The target is a STAS domain-containing protein from Streptomyces, and the sequence here may cover just one domain of it. The site combines two helical stretches and an adjoining loop, where greasy side chains sit among polar and acidic ones.

Target sequence: MDAIKPAVMHITGRITPADVPRLCEELRHLLRDDGTGGGAPCEVFCDVGGLAQVNLAAVDALARLHLTARRHGSRLRLRNAGPDLLTLLDLVGLPELADAA

The starting design, a 93-residue minibinder: NYNDEALARGEKIPPENVEEALEEAAEIVEELREMGSVAYKVLKRIVEKVKKGISKEEARRLYRIAKMAFKEVKNRKLKEGFAILTGIDAALA

Predicted structure:
């Protein structure tokens, strides 16, 4: 049985612009699923409860992760997002990402 | 522009100039659309909401969040755009 393995990534600490390529590469790895016909997961969960602060770099990282997931036919879902982060995501036009709240 | 000089000094926009200031903020958004930065997207969305009309309470909330996010922005044009919105919010109060 191909049990669906949940794809989960965690964002912790204070995010800087230098972290964005690393986070995107981590997501691409989760989405690759070796390409053996099982396909990329339909959803990837991104737990943001460990963010030290909500800043523009964190929102930029989430926006780019959202686009990366969409390009692979997948959807990024947030866990543990606070109200300020959810408001910023709405301001940048990412209501799909913020629907978990 | 009069609005540019007043905002550089931190002055609020006179109520009769709010429409001009909003068009100026919109022009800044257009100049910056190729940047793709999060700060640009926040500025763009706030300008759109203010043009459509929002409550004073909603505007106050958006500006608080924009100020929090805006502190780390180094782009002068983005700072100018946010300053225009702050002056408009004060004029509408």
């Amino acid at each position: 049985m191909d049990a669906i393995k949940p794809a989960v990534m965690h964002i912790t600490g204070r995010i800087t612009p230098a972290d964005v390529p690393r986070l995107c590469e981590e997501l691409r790895h989760l989405l690759r699923d070796d390409g053996t016909g099982g396909g990329a997961p339909c959803e990837v969960f991104c737990d943001v409860g460990g963010l030290a602060q909500v800043n523009l770099a964190a929102v930029d990282a989430l926006a780019r992760l959202h686009l990366t997931a969409r390009r692979h036919g997948s959807r990024l879902r947030l866990r543990n997002a606070g109200p300020d982060l959810l408001t910023l995501l709405d301001l940048v036009g990412l209501p799909e990402l913020a629907d978990a709240a | 522009n009069y609005n540019d000089e007043a905002l550089a000094r931190g002055e609020k926009i006179p109520p009769e100039n709010v429409e001009e200031a909003l068009e100026e903020a919109a022009e800044i958004v257009e100049e910056l659309r190729e940047m793709g930065s999060v700060a640009y997207k926040v500025l763009k969305r706030i300008v759109e909401k203010v043009k459509k009309g929002i409550s004073k309470e909603e505007a106050r909330r958006l500006y608080r969040i924009a100020k929090m996010a805006f502190k780390e922005v180094k782009n002068r044009k983005l700072k100018e755009g946010f300053a225009i919105l702050t002056g408009i919010d004060a004029a509408l109060a």

Every structure and binding effect described here is computed, and nothing has been measured. Each round alters the working design, meaning the best so far. At first that is the starting design, which the model cannot place reliably on the target.

In round 1, Leu62Arg, Met68Arg and Ala69Thr are predicted to make the binder less potent. All lie in its fourth helix, where two greasy side chains become charged. Neither version docks convincingly, so contacts cannot explain the result, and the changes are dropped.

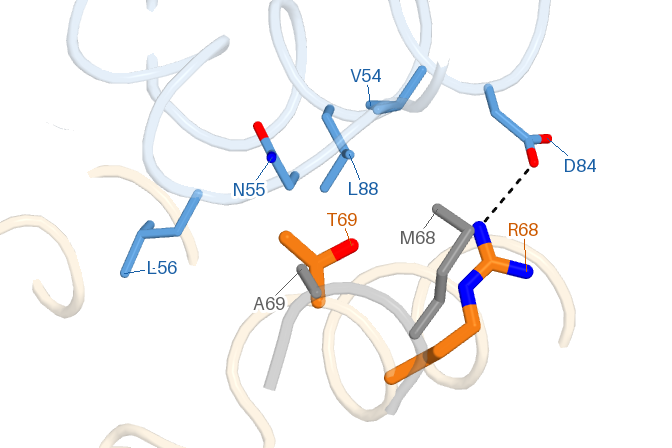
Ala69Thr and Met68Arg, with old side chains gray, new ones orange, and target residues Val54, Asn55, Leu56, Asp84 and Leu88 blue. The close-ups each come from a single predicted structure, whose polar contacts are dashed; the discussion ignores those that don't recur across predictions.

Round 2 brings Val42Asn and Arg64Tyr, which weaken the modelled association. The third helix loses a hydrophobic residue and the fourth a positive charge, but there is still no dependable interface to interpret. The starting design stays.

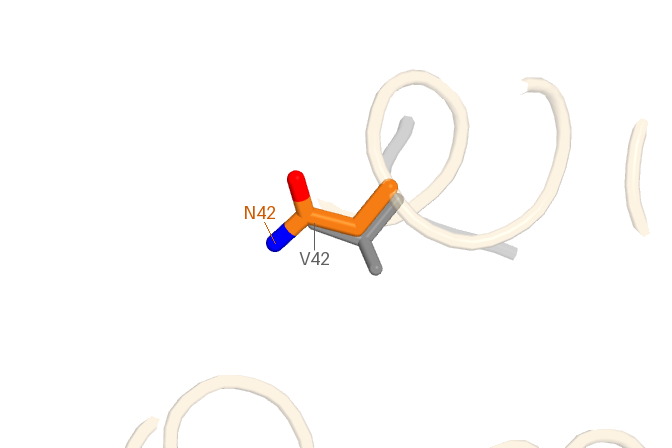
Val42Asn, with the old binder overlaid on the new pose and no target residue nearby.

With Asn1Ser and Ala26Glu in round 3, predicted binding improves greatly. The binder now takes a definite position, yet neither Ser1, at the chain's tip, nor Glu26, in the second helix, touches the target consistently. The benefit may be indirect, and both changes enter the working design.

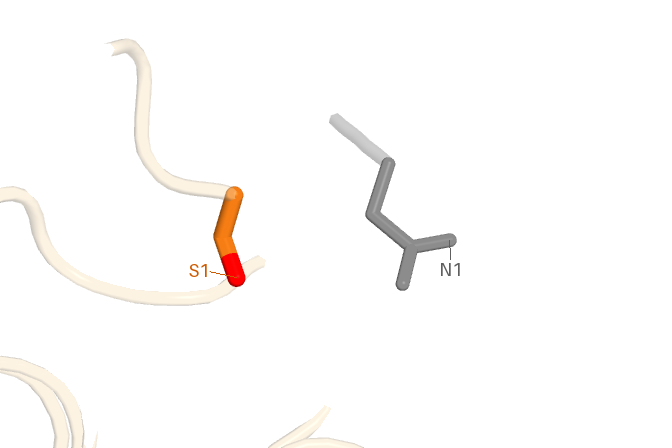
Asn1Ser, with the old binder overlaid on the new pose and no target residue in range.

For round 4's Ala39Pro, Arg64Lys and Ala69Gly, the model expects binding to fall. Position 39 makes fuller contact with the target's Leu56, position 69 nearly lets go of it, and Lys64 preserves a salt bridge to the target's Asp84. Proline might disturb the third helix, though it is not tested alone. Nothing is kept.

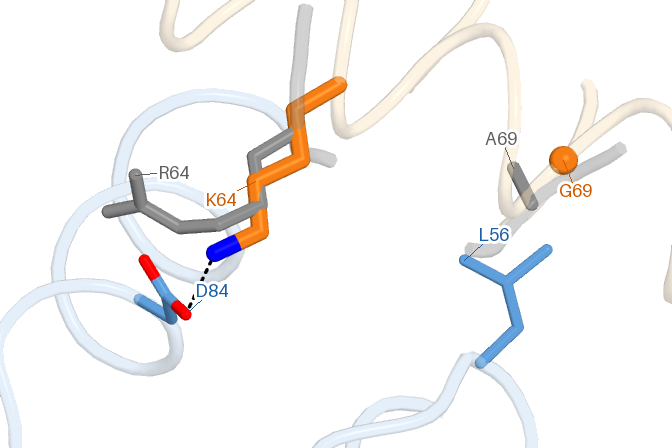
Arg64Lys and Ala69Gly beside the target's Leu56 and Asp84.

Carrying Val42Phe and Glu72Lys in round 5, the binder is severely impaired in predicted binding. Val42 normally rests against the target's Leu88, and Glu72 against its Asn55, but this variant has no reliable placement and is discarded. The bulky ring, the reversed charge or both could be responsible.

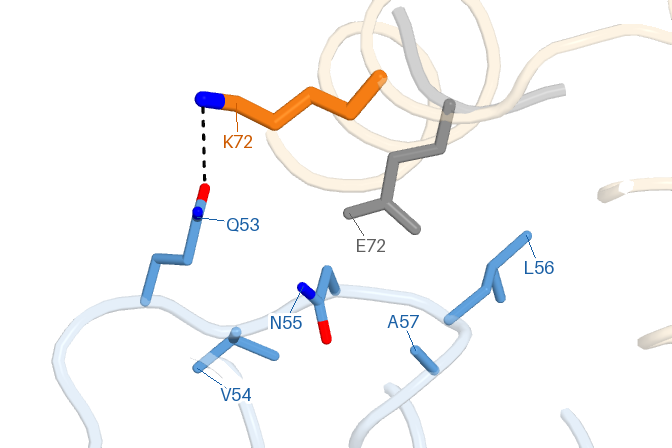
Glu72Lys beside the target's stretch from Gln53 to Ala57.

In round 6, Arg9Asn and Arg64Lys are expected to leave the binder holding on about as tightly. Position 9, in the first helix, has no lasting target contact, and lysine again pairs with the target's Asp84. The binder's Lys41 and Ala69 release the target's Val92 and Leu56, respectively, at little apparent cost. The working design stands.

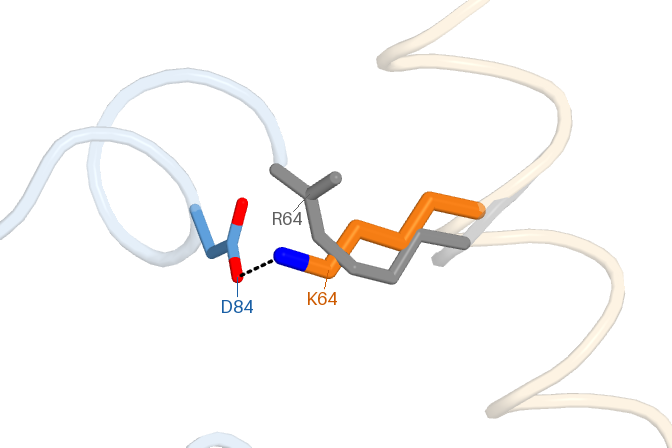
Arg64Lys beside the target's Asp84.

Round 7's Leu62Phe and Ala69Gly make for a more potent binder in the model. Leu62 meets only the target's Leu91, whereas Phe62 also covers its Thr87. Gly69 gives up steady contact with the target's Leu56, and the binder's Lys41 leaves the target's Val92. The ring's broader nonpolar face is a plausible source of the gain, but the changes come together, and both are kept.

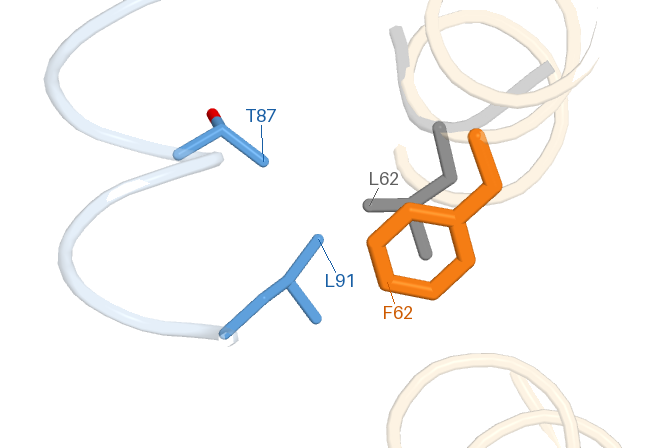
Leu62Phe beside the target's Thr87 and Leu91.

Ala25Leu, Arg64Lys and Asp89Leu, in round 8, strengthen the computed association. The new leucines, in the second and fifth helices, make no sustained target contact. Lys64 maintains the bridge to the target's Asp84, while the binder's Arg61 now leans on the target's Thr87. A subtle shift in packing may be at work, with no single change earning the credit. All three are carried forward.

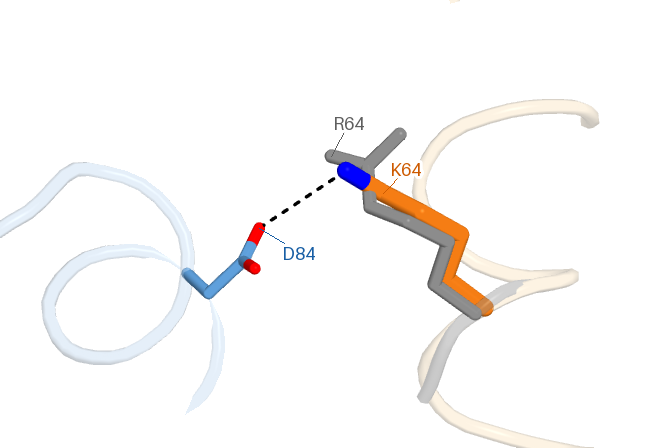
Arg64Lys with the target's Asp84.

With Arg45Leu, Gly69Pro and Glu72Met in round 9, predicted binding worsens sharply. In the working design, Arg45 lies against the target's Leu91, Gly69 at most grazes its Leu56, and Glu72 nestles against its Asn55 and Leu56, hydrogen bonding to the latter's backbone. The variant no longer docks convincingly and is dropped. Methionine cannot replace that bond, and proline may distort the fourth helix.

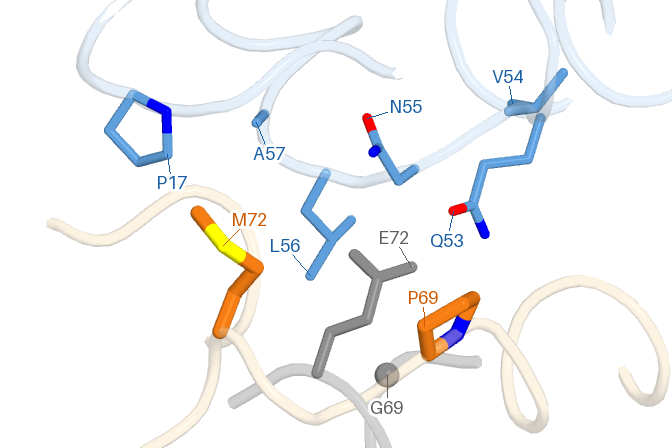
Glu72Met and Gly69Pro near the target's Pro17 and Gln53 through Ala57.

For Glu24Ala and Lys52Gly in round 10, the model expects binding to hold roughly level. These positions, in the second and third helices, have no regular target contact before or after, which may be why their charges seem dispensable. Neither change is adopted.

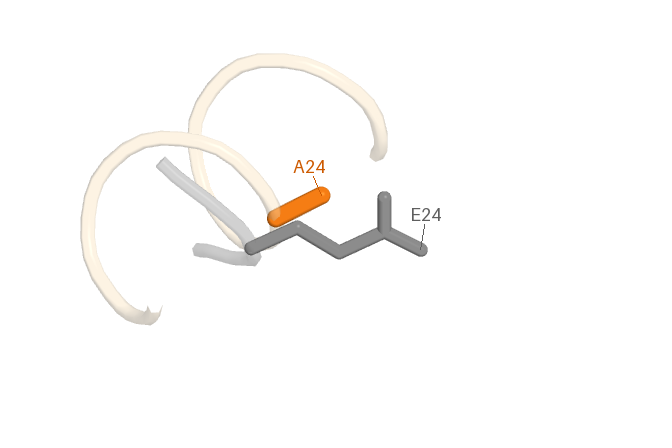
Glu24Ala, with no target residue close enough to show.

Carrying round 11's Val38Met, Phe62Tyr and Met68Phe, the binder is greatly impaired in modelled binding. Position 38 stays on the target's Val59 but trades its Asp60 for its Val92, and Tyr62 keeps phenylalanine's partners. Met68 spans the target's Asn55, Leu56 and Leu88, whereas Phe68 only brushes its Val54, suggesting that a rigid ring cannot follow methionine's flexible path. Despite a new hydrogen bond from the binder's Arg45 to the target's Leu91 backbone, the set is dropped.

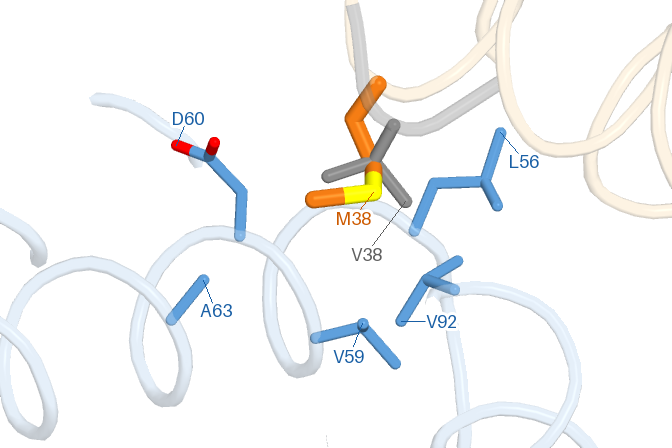
Val38Met among the target's Leu56, Val59, Asp60, Ala63 and Val92.

In round 12, Arg45Leu and Lys64Asn greatly weaken the predicted association. Leu45 still sits against the target's Leu91, but the short, neutral Asn64 hardly reaches its Asp84. The lost salt bridge is the visible suspect, although removing arginine's charge near the target's Asp90 could also matter. Both positive residues stay.

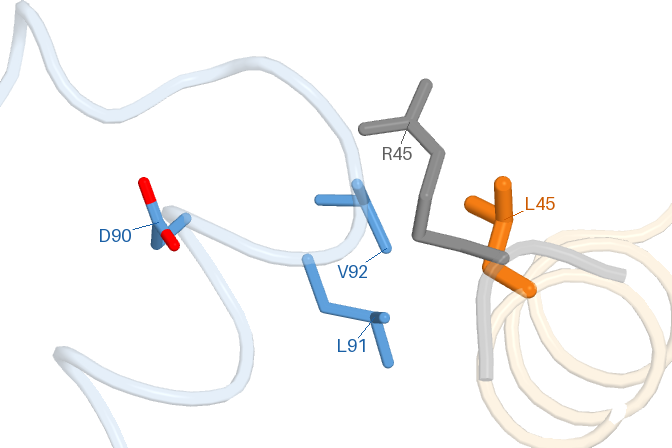
Arg45Leu beside the target's Asp90, Leu91 and Val92.

With Val38Tyr and Val42Phe in round 13, computed binding worsens markedly. Tyr38 leaves the target's Val59 and spreads over its Pro17, Leu56, Ala57 and Asp60. Phe42 exchanges the target's Leu88 for its Leu56, Val59, Leu91 and Val92, and the binder's Glu72 gains a hydrogen bond to the target's Ala57 backbone. Touching more residues need not mean fitting better: the rings may prop the surfaces apart. The valines remain.

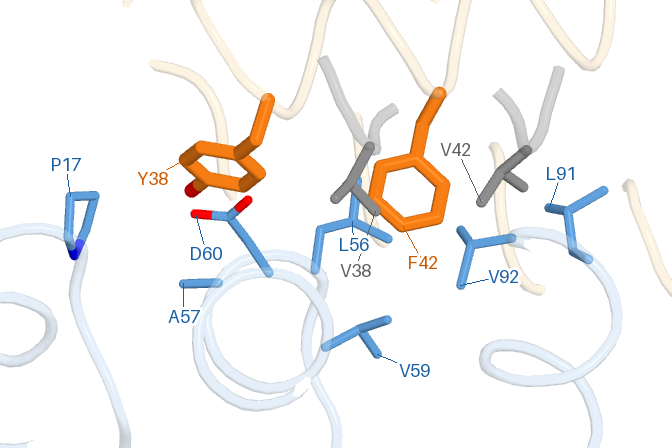
Val42Phe and Val38Tyr among the target's Pro17, Leu56, Ala57, Val59, Asp60, Leu91 and Val92.

For round 14's Val38Leu, Ile46Tyr and Glu72Thr, the model expects binding to fall steeply. Larger residues replace Val38, which meets the target's Val59 and Asp60, and Ile46, which meets its Leu91, while threonine lacks glutamate's reach and charge. Crowding or a lost hydrogen bond could be to blame, but the variant has no trustworthy placement to inspect and is set aside.

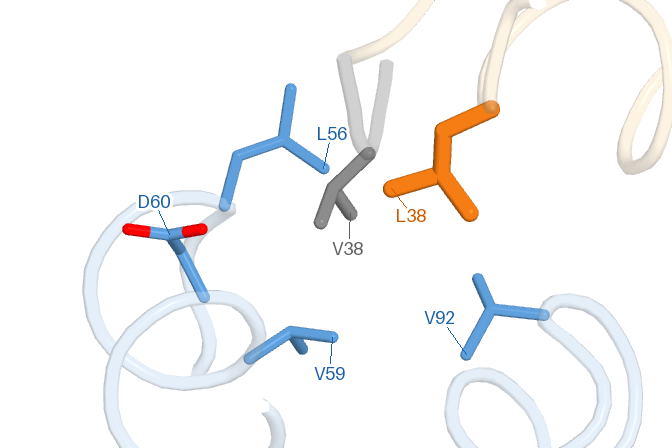
Val38Leu near the target's Leu56, Val59, Asp60 and Val92.

Carrying Arg45Ile and Val73Phe in round 15, the binder is predicted to bind far less well. Ile45 stays on the target's Leu91, and Phe73, in the loop after the fourth helix, presses on its Leu56, which valine only skims. Elsewhere, Val38 shifts from the target's Val59 to its Leu56, Val42 loses its Leu88, Ile65 loses its Thr87, and Glu72 gains a bond to its Ala57 backbone. The binder seems to settle less favorably, and the pair is rejected.

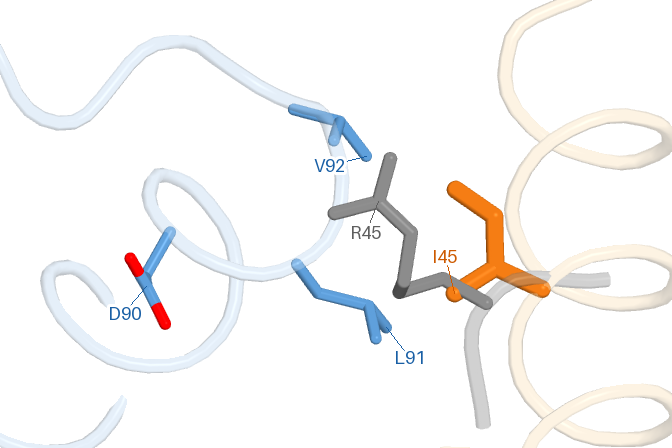
Arg45Ile beside the target's Asp90, Leu91 and Val92.

In round 16, Glu72Gln and Val73Met are expected to leave the binder attached less tightly. Gln72 retains glutamate's packing and its hydrogen bond to the target's Leu56 backbone, and Met73 skims that leucine just as valine does. The contacts do not explain the decline, though a neutral amide may accept the bond less strongly than a carboxylate. Neither change is kept.

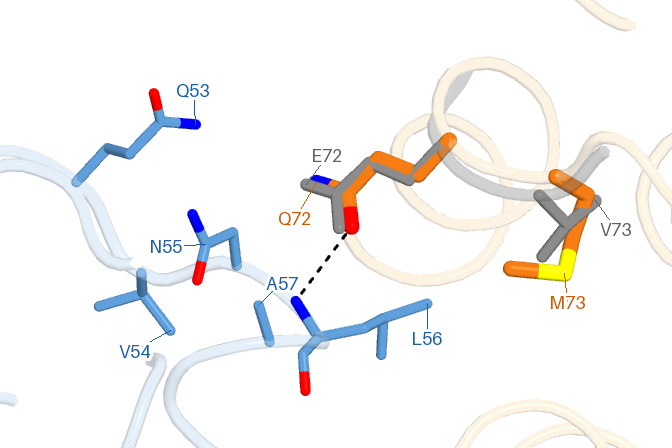
Glu72Gln and Val73Met along the target's Gln53 through Ala57.

Round 17's Ile46Gln, Phe62Leu and Glu72Ser render the binder far less potent in the model. Positions 46 and 62 both lose the target's Leu91, and 62 also loses its Thr87. Ser72 lacks the backbone hydrogen bond and only grazes the target's Leu56 and Val92, while the binder's Ile65 picks up the target's Asp84. Since Leu62 does reach the target in earlier designs, this looks like a collective slip. The working design stays.

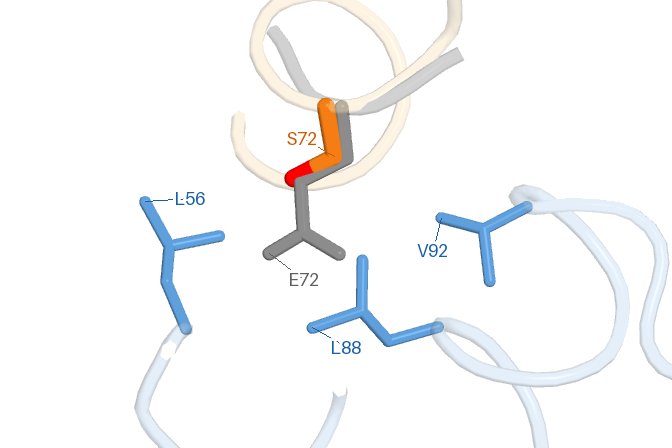
Glu72Ser near the target's Leu56, Leu88 and Val92, with the old binder overlaid on the new pose.

In round 18, Lys49Val and Glu72Asn greatly weaken the modelled association. Lys49, in the third helix, reaches the target's Leu91, but valine makes no stable contact. Asn72 gives up the target's Asn55 and Leu56, hydrogen bond included, for a glancing touch on its Arg14. Both replacements may simply be too short, and both are dropped.

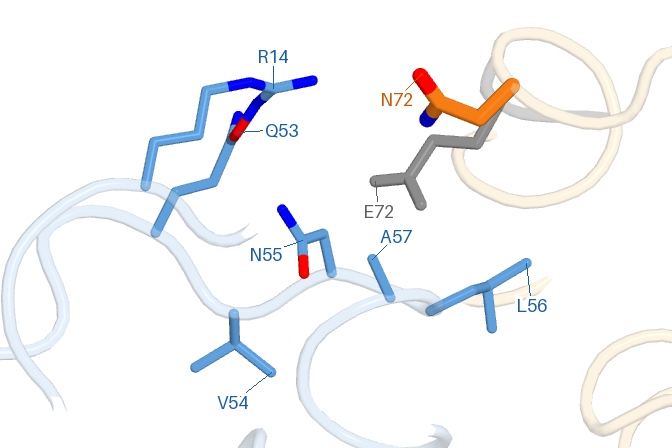
Glu72Asn near the target's Arg14 and Gln53 through Ala57.

The best design overall is the one from round 8, carrying Asn1Ser, Ala25Leu, Ala26Glu, Leu62Phe, Arg64Lys, Ala69Gly and Asp89Leu. It has a confidently modelled interface and is predicted to bind far better than the start.

Its sequence: SYNDEALARGEKIPPENVEEALEELEEIVEELREMGSVAYKVLKRIVEKVKKGISKEEARRFYKIAKMGFKEVKNRKLKEGFAILTGILAALA

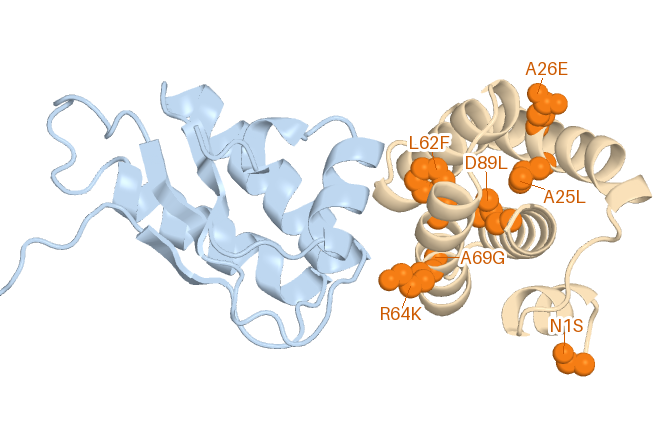
The final complex, with the target pale blue, the binder pale orange and side chains that differ from the start as orange spheres.

Against this target, the predictions favor an interface built on the binder's third and fourth helices. The target's Leu91 is surrounded by hydrophobic Ile46 and Phe62 and by Arg45 and Lys49, whose long side chains offer nonpolar stems as well as charge. The binder's Arg61, Phe62 and Ile65 cover the target's Thr87. Compact valines at 38 and 42 suit the target's Val59 and Leu88, while flexible Met68 links its Leu56 and Leu88. At the edges, the model favors a positive residue at 64, lysine or arginine, for the target's Asp84, and glutamate at 72 for its Leu56 backbone.

The predictions argue against extra bulk at 38, 42 and 73, a ring at 68, polar residues at 46, shorter side chains at 45, 49 and 72, a neutral residue at 64, and proline in either contact helix. Because these changes come in combinations, each preference remains an inference.